# Redesigning a nanobody against PurS

The target is PurS, a subunit of phosphoribosylformylglycinamidine synthase.

Target sequence: MSTIVVEVMPKAELLDPQGKAVAGALSRIGKGQFSGVRVGKRFELTVDGPIDDATRAAVREIADEILSNSVIEDVVGIHYPDEAGA

Starting nanobody, numbered sequentially rather than by an antibody scheme: QVQLVESGGGLVQPGGSLRLSCAASGFSIDDDAMTWVRQAPGKGPEWIATIFISGRTHYDDSTKGRFTISRDNAKNTLYLQMTSLKPEDTALYYCAKEDGGYFLRSGGGFQYRGPGTQVTVSS

The two are predicted to dock like this:
């Protein structure tokens, strides 16, 4: 079994309400040195077979269509940590 | 091993154009967000543009409309086309492999970046 990691972030040019709320909370407890916070998603996909080119193409498709909302988010990384040199 | 090597810099007059290249090896550039960053003497790193895995691009306001980020996945190469160059664009330009999208608004924290190519805009 292998793990595939997909990372998704809100688009940098759009408001991130979760990040803004967290930054506000930090300011209220006296930790206001953090001027910004951005909150994203990390997906860990489990695959029962070898990771071939078809699997890599499927992951890119899933990342765009299922794991992210392309209107408000970007896929910023796809990683294959179980591969040599990953 | 991951390696990035920039080229295409040089001396250019104001209003001129240059195309920078960033040759990548050890990974596929279509699996990561890729970024151009510049650093002028005595200043911190300045983010310029990112191309995301989807092909979507995002630019800093100061270079928007003048600079274009693109990539050629077959050659595993990232490009920055610069036009209408100004003296304030003088800097060391380098590309970076994004590791989780943490590069925006600074050049710090990049796990992998190239040594850079110098761009000098002077009459």
């Amino acid at each position: 079994m292998s793990t595939i990691v997909v990372e998704v972030m809100p688009k940098a040019e759009l408001l991130d309400p979760q990040g803004k709320a967290v930054a506000g909370a930090l300011s209220r407890i006296g930790k206001g040195q953090f001027s910004g916070v951005r909150v994203g998603k990390r997906f860990e996909l489990t695959v029962d077979g070898p990771i071939d080119d078809a699997t890599r193409a499927a992951v890119r498709e899933i990342a765009d269509e299922i794991l992210s909302n392309s209107v408000i988010e970007d896929v910023v990384g796809i990683h294959y940590p179980d591969e040599a040199g990953a | 091993q991951v390696q990035l090597v920039e080229s295409g810099g040089g001396l250019v007059q104001p209003g001129g154009s240059l195309r920078l290249s960033c040759a990548a090896s050890g990974f596929s550039i279509d699996d990561d967000a890729m970024t151009w960053v510049r650093q002028a003497p005595g200043k911190g790193p300045e983010w310029i543009a990112t191309i995301f895995i989807s092909g979507r691009t995002h630019y800093d306001d100061s270079t928007k409309g003048r600079f274009t980020i693109s990539r050629d996945n077959a050659k595993n190469t990232l490009y920055l086309q610069m036009t209408s160059l100004k003296p304030e664009d003088t800097a060391l330009y380098y590309c970076a492999k994004e590791d989780g999208g943490y590069f925006l608004r600074s050049g710090g924290g990049f796990q992998y970046r190239g040594p850079g190519t110098q761009v000098t805009v002077s009459s």

Every structure and binding effect described here is predicted by computation, not measured in a laboratory.

## 1. Positions 52, 58, 100 and 101

The first design changes F to W at position 52, H to I at 58, G to V at 100 and G to M at 101. In the nanobody's CDR2 loop, F52 rests against target D74 and V76, and H58 against E13. The CDR3 glycines only graze target E7, M9 and V76.

Is this a stronger binder than the starting nanobody? No, it is predicted to be weaker. No reliable binding pose emerges, and no single substitution can be blamed. The starting sequence remains the incumbent, the best design so far.

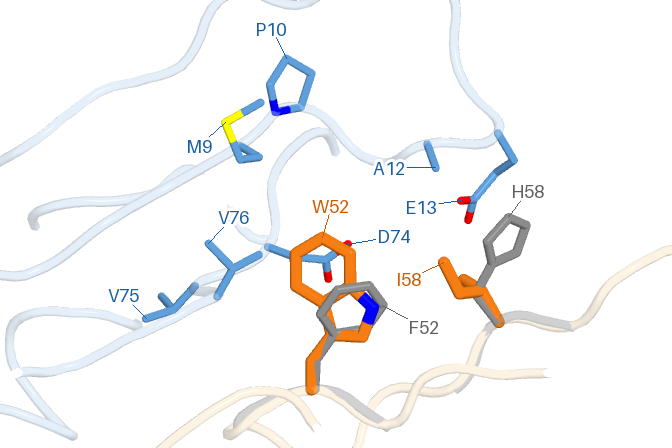
F to W at position 52 and H to I at 58, overlaid on the earlier pose, with old side chains gray, new ones orange and target residues, including E13, D74 and V76, blue. These views use one predicted model apiece and draw its polar contacts as dashes; the text follows the consensus of the predictions, so the two can differ.

## 2. Positions 56 and 101

Next come R to H at position 56 and G to F at 101. Binder R56 forms salt bridges with target E13 and D74 while lying against the like-charged K11, and G101 brushes target V76.

Is this design worse at binding than the incumbent? Yes, the prediction is worse, with no dependable pose. Histidine, shorter and mostly neutral, probably cannot keep the salt bridges, though the added phenylalanine could also matter.

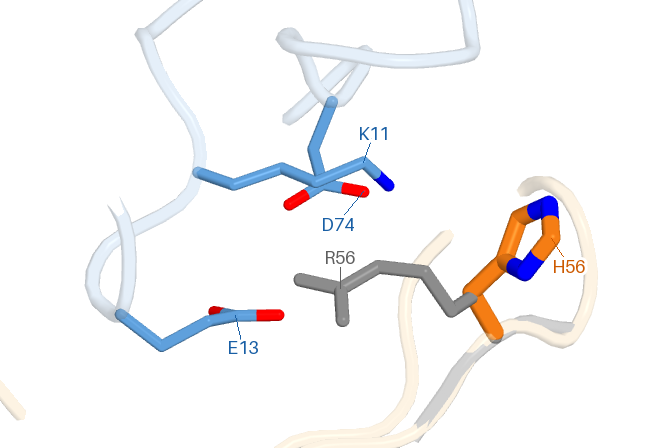
R to H at position 56, overlaid near target K11, E13 and D74.

## 3. Position 52

Changing F to K at position 52 replaces the ring that lies on target D74 and V76.

What does that do to affinity? It reduces predicted affinity and leaves the pose uncertain. Lysine might seem a good partner for D74, but this spot appears to need nonpolar packing more than an opposite charge.

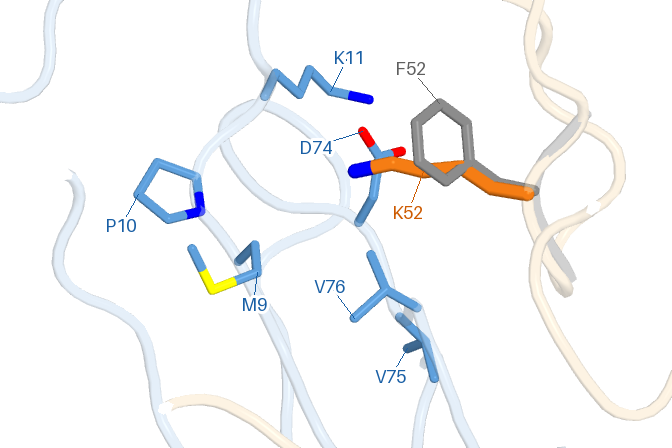
F to K at position 52, overlaid near target K11, D74 and V76.

## 4. Position 56

Here the only substitution is R to Y at position 56, removing the arginine that pairs with target E13 and D74.

Does the nanobody bind better with tyrosine? No, computed binding is worse, and the complex cannot be placed reliably. The salt bridges likely outweigh any repulsion between arginine and target K11.

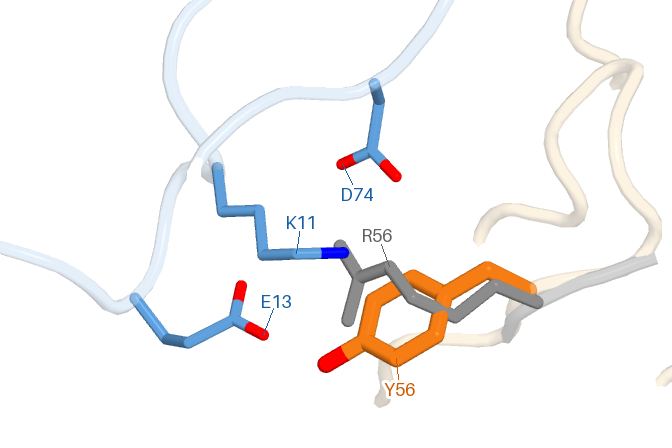
R to Y at position 56, overlaid near target K11, E13 and D74.

## 5. Position 105

This design changes R to L at position 105, a CDR3 residue that only skims target A12.

Is binding preserved, improved or reduced? It is predicted to be reduced, and no trustworthy pose is found. The arginine's faint contact does not explain the loss.

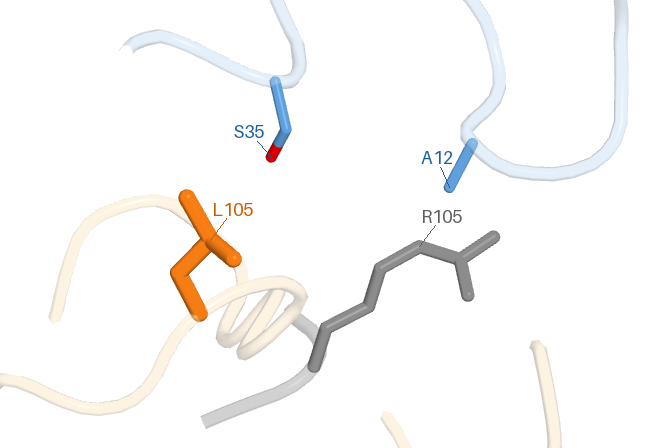
R to L at position 105, overlaid near target A12 and S35.

## 6. Position 52

Substituting F to G at position 52 removes the side chain that covers target D74 and V76.

Is the glycine version a stronger binder? No, it is modelled as weaker, without a settled pose. Glycine adds no charge, so lost packing is a plausible cause, perhaps along with a floppier loop.

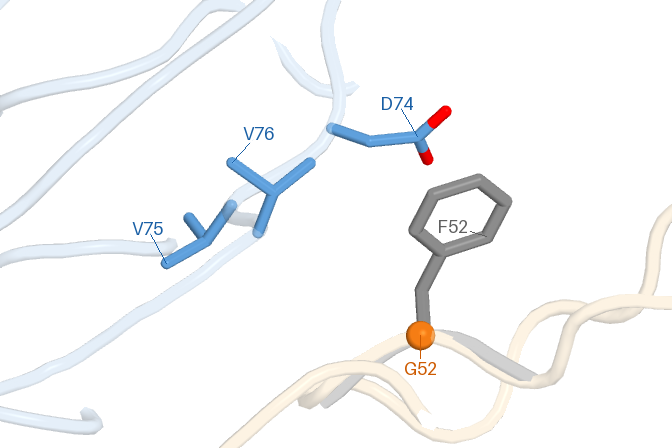
F to G at position 52, overlaid near target D74, V75 and V76.

## 7. Position 98

The substitution is E to Y at position 98, where the CDR3 glutamate has no consistent contact with PurS.

Is this design worse at binding? No, it is predicted to be better, and it becomes the incumbent. Y98 settles against target V76, suggesting that the ring buries nonpolar surface that glutamate leaves unused.

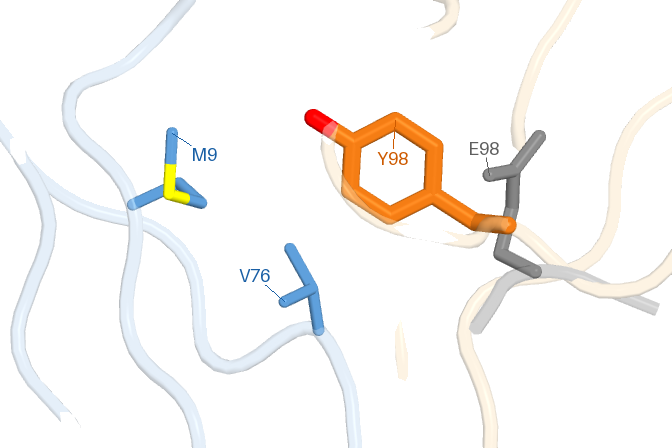
E to Y at position 98, with target M9 and V76.

## 8. Position 33

Now comes A to S at position 33, in CDR1. The alanine nestles against target V76, and their backbones share a hydrogen bond.

What happens to affinity? The computed affinity falls. Serine keeps those contacts and even adds a hydrogen bond to the V76 backbone. That bond may not repay the cost of stripping water from a hydroxyl in such a snug spot.

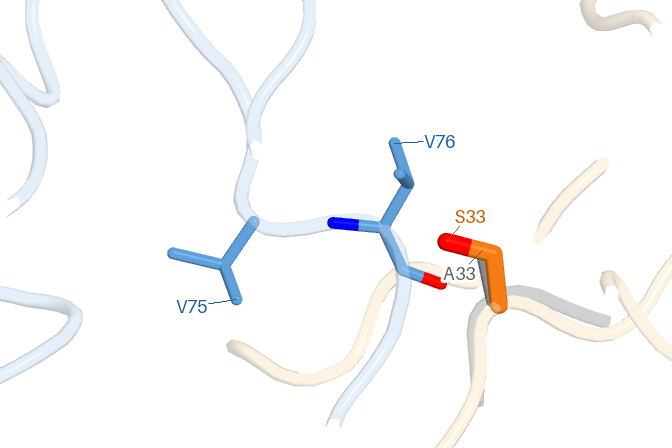
A to S at position 33, with target V75 and V76.

## 9. Positions 30, 52, 56 and 103

This design combines D to N at position 30, F to Y at 52, R to K at 56 and F to L at 103. Binder D30 forms a salt bridge with target R60, F52 and R56 both engage target D74, and F103 leans on target A12.

Does the nanobody bind better with these? No, it is predicted to bind far worse, with no credible pose. Each substitution looks conservative, but together they alter charge and shape at several contacts, and their effects cannot be separated.

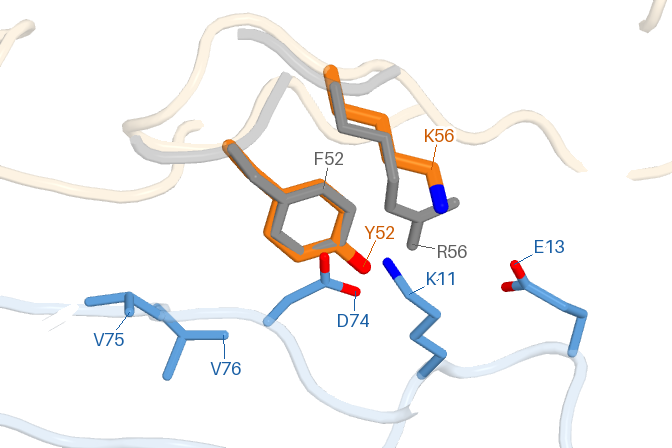
R to K at position 56 and F to Y at 52, with target K11, E13, D74 and V76.

## 10. Positions 31 and 52

The substitutions are D to A at position 31 and F to M at 52. Binder D31 makes a salt bridge with target R60 and a backbone hydrogen bond with I78, while F52 covers target D74 and V76.

Does binding hold, improve or decline? It declines sharply in the prediction, and the pose is unresolved. Losing the negative charge, trading a flat ring for a flexible chain, or both could be responsible.

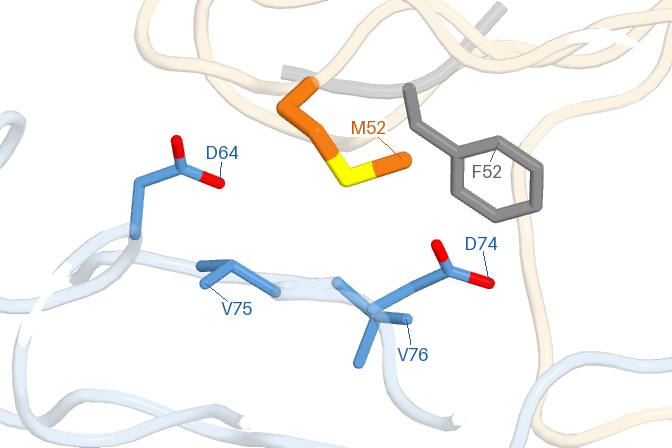
F to M at position 52, with target D64, D74 and V76.

## 11. Position 33

Changing A to Y at position 33 puts a large ring where the nanobody's backbone pairs with target V76.

Is this a stronger binder than the incumbent? No, it is predicted to be far weaker, with no reliable placement. Tyrosine probably crowds the backbones apart. Together with the serine result, this suggests a site for something small and nonpolar.

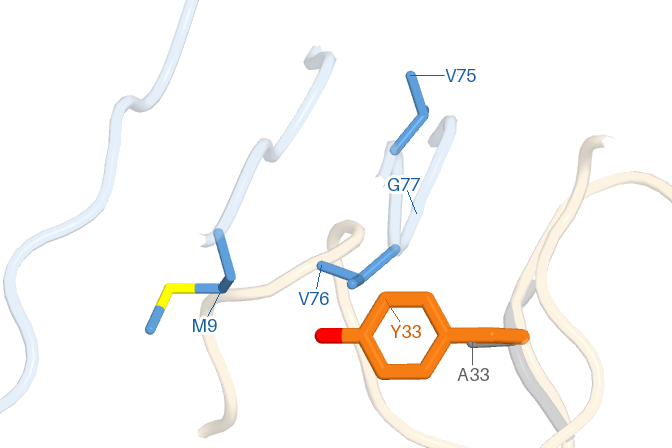
A to Y at position 33, overlaid near target M9, V76 and G77.

## 12. Positions 30, 53, 98 and 104

This design changes D to P at position 30, I to T at 53, Y to F at 98 and L to I at 104. Binder D30 pairs with target R60, I53 lies along target V75, G77 and I78, and Y98 meets target V76. L104 has no lasting contact.

Is it worse at binding? Yes, much worse by prediction, and no convincing pose appears. A smaller, polar threonine may suit the hydrophobic strand poorly, but this design does not isolate it.

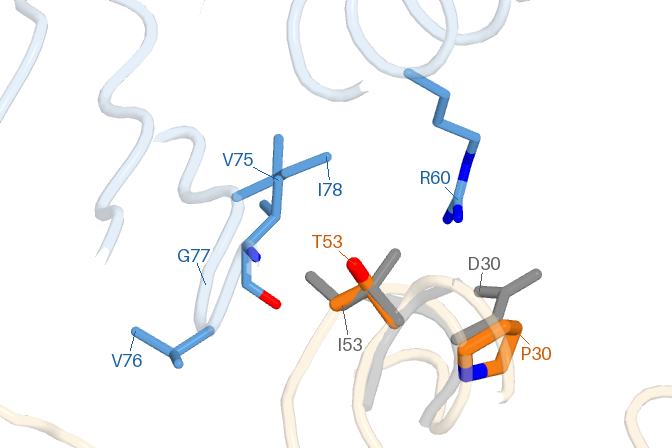
I to T at position 53 and D to P at 30, overlaid near target R60, V75 and I78.

## 13. Positions 53 and 58

Next are I to L at position 53 and H to L at 58. The isoleucine contacts target V75, G77 and I78, and the histidine rests on target E13.

What does the pair do to affinity? It raises predicted affinity, and both substitutions carry forward. L53 adds target V76 to its contacts, L58 only grazes target A12 and E13, and binder D32 gains a hydrogen bond to target H79. Leucine's branching may fit the strand better, although either substitution could supply the gain.

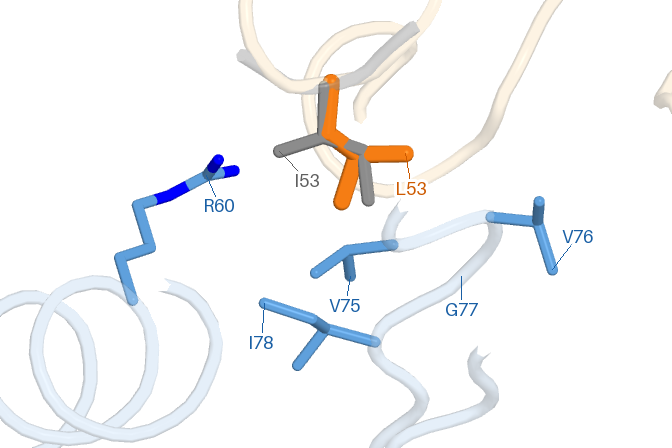
I to L at position 53, with target V75, V76, G77 and I78.

## 14. Position 52

With F to R at position 52, a long, charged side chain replaces the ring on target D74 and V76.

Does the nanobody bind better this way? No, modelled binding is far worse and the pose is doubtful. As with lysine, a positive charge near D74 apparently cannot replace phenylalanine's packing.

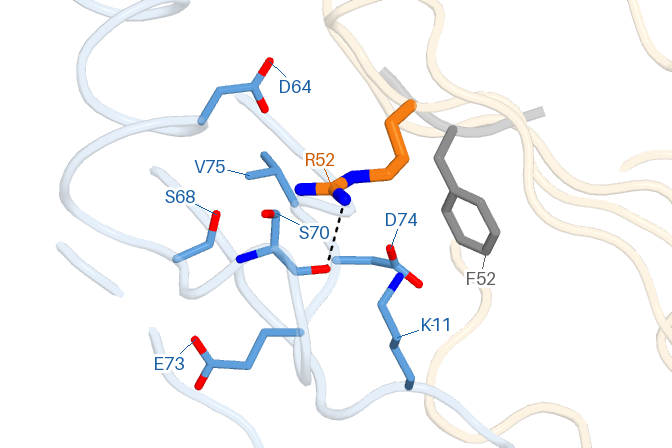
F to R at position 52, with target D64, E73, D74 and V75.

## 15. Positions 30 and 31

This design makes D to W at position 30 and D to V at 31. Both aspartates form salt bridges with target R60, and D31 also bonds to the backbone of target I78.

Is binding preserved, improved or reduced? Reduced, according to the prediction. W30 lies against R60 and V31 keeps the backbone bond, but the salt bridges disappear, as does the bond from binder D32 to target H79. Packing alone seems a poor replacement for negative charge here.

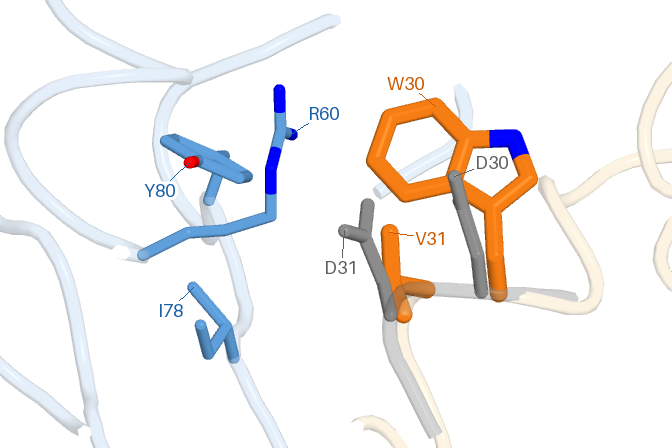
D to W at position 30 and D to V at 31, with target R60, I78 and Y80.

## 16. Positions 30 and 104

Here the changes are D to P at position 30 and L to F at 104. D30 holds target R60 through a salt bridge and a backbone hydrogen bond, while L104 has no stable partner.

Is this a stronger binder? No, it is predicted to be about equivalent, so the incumbent stays. P30 keeps the backbone bond, F104 finds no regular contact, and binder F103 now touches target R38. The salt bridge at 30 may be dispensable while D31 remains.

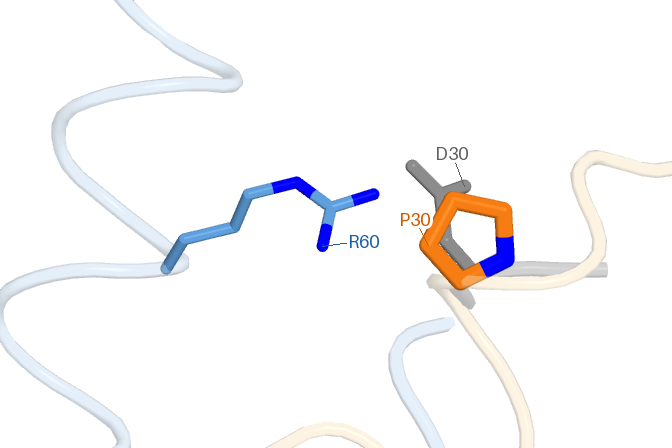
D to P at position 30, with target R60.

## 17. Positions 30, 103, 105 and 111

This design brings D to E at position 30, F to Y at 103, R to G at 105 and Q to K at 111. D30 engages target R60 and F103 sits on target A12. Neither R105 nor Q111 consistently reaches PurS.

Is it worse at binding than the incumbent? No, it is computed to be better, and all the substitutions are kept. E30 lies against R60 and retains the salt bridge. Y103 contacts target M9 and V76 and hydrogen-bonds to R38, while G105 and K111 remain unengaged.

Elsewhere, binder D31 gains packing with target I78, and Y98 gains a hydrogen bond to target E7 and contact with G77. The new hydroxyl at 103 may help anchor CDR3, but the credit belongs to the group.

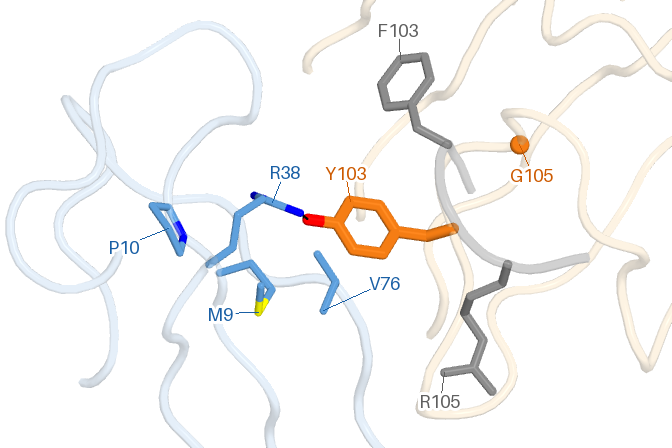
F to Y at position 103 and R to G at 105, with the old binder overlaid on the new pose near target M9, R38 and V76.

## 18. Position 104

The substitution is L to V at position 104, where leucine now just brushes target A12.

What does a shorter side chain do to affinity? It raises the predicted affinity, making this the incumbent. V104 sits more fully against A12, perhaps because a compact, beta-branched residue lets the loop approach closely.

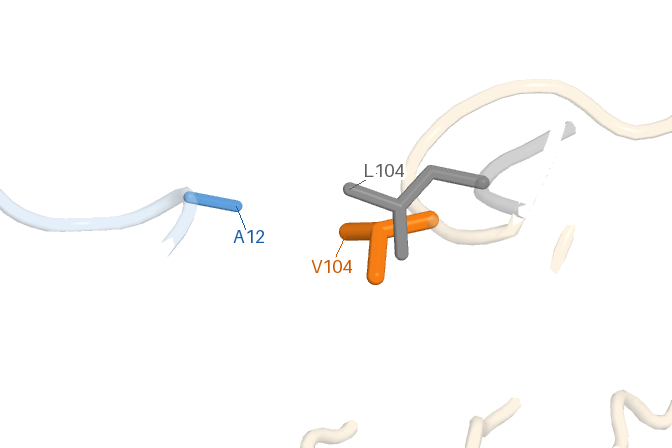
L to V at position 104, with target A12.

## 19. Position 98

This design changes Y to H at position 98. The tyrosine hydrogen-bonds to target E7 and spreads across E7, V76, G77 and H79.

Does the nanobody bind better with histidine? No, it is expected to bind worse. H98 touches V76 and bonds to its backbone, but loses the other contacts, and binder Y103 loses its bond to target R38. The smaller ring probably cannot span this patch.

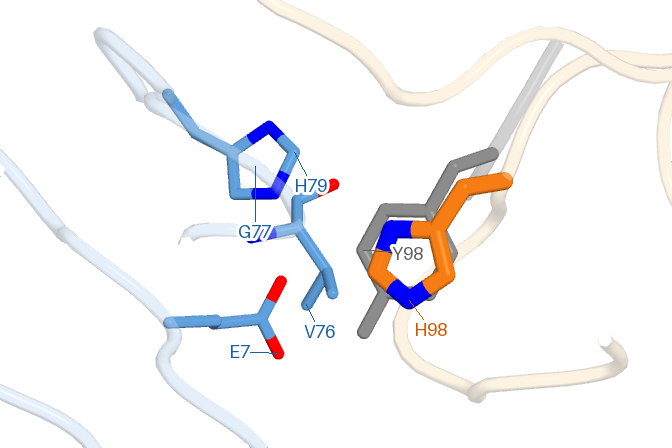
Y to H at position 98, with target E7, V76, G77 and H79.

## What PurS wants from a binder

Design 18 is the best overall, with a confidently modelled interface and far better predicted binding than the start. It carries E30, L53, L58, Y98, Y103, V104, G105 and K111.

Final sequence: QVQLVESGGGLVQPGGSLRLSCAASGFSIEDDAMTWVRQAPGKGPEWIATIFLSGRTLYDDSTKGRFTISRDNAKNTLYLQMTSLKPEDTALYYCAKYDGGYYVGSGGGFKYRGPGTQVTVSS

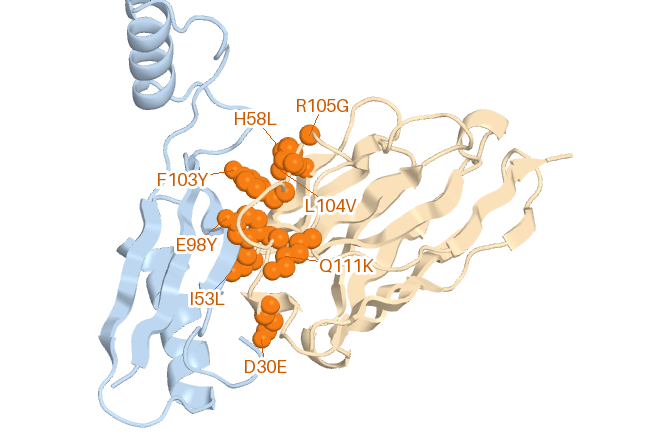
The final complex, with PurS pale blue, the nanobody pale orange and side chains that differ from the start as orange spheres.

The predictions favor a binder that closely follows the target strand from D74 to H79. Binder D31 and A33 pair with its backbone, while F52, L53, Y98 and Y103 gather around target V76. Small, nonpolar alanine is preferred at 33, phenylalanine at 52 and an aliphatic side chain at 53. Tyrosines at 98 and 103 combine packing with hydrogen bonds to target E7 and R38, though only 98 is tested alone.

Around that core, the predictions favor negative charge at binder positions 30 and 31 facing target R60, with 30 apparently tolerant of change. They also favor arginine at 56 for target E13 and D74, and compact valine at 104 against target A12.

They disfavor bulk or polarity at 33, positive charge or glycine at 52, tyrosine at 56, histidine or glutamate at 98, and removing both acids beside target R60.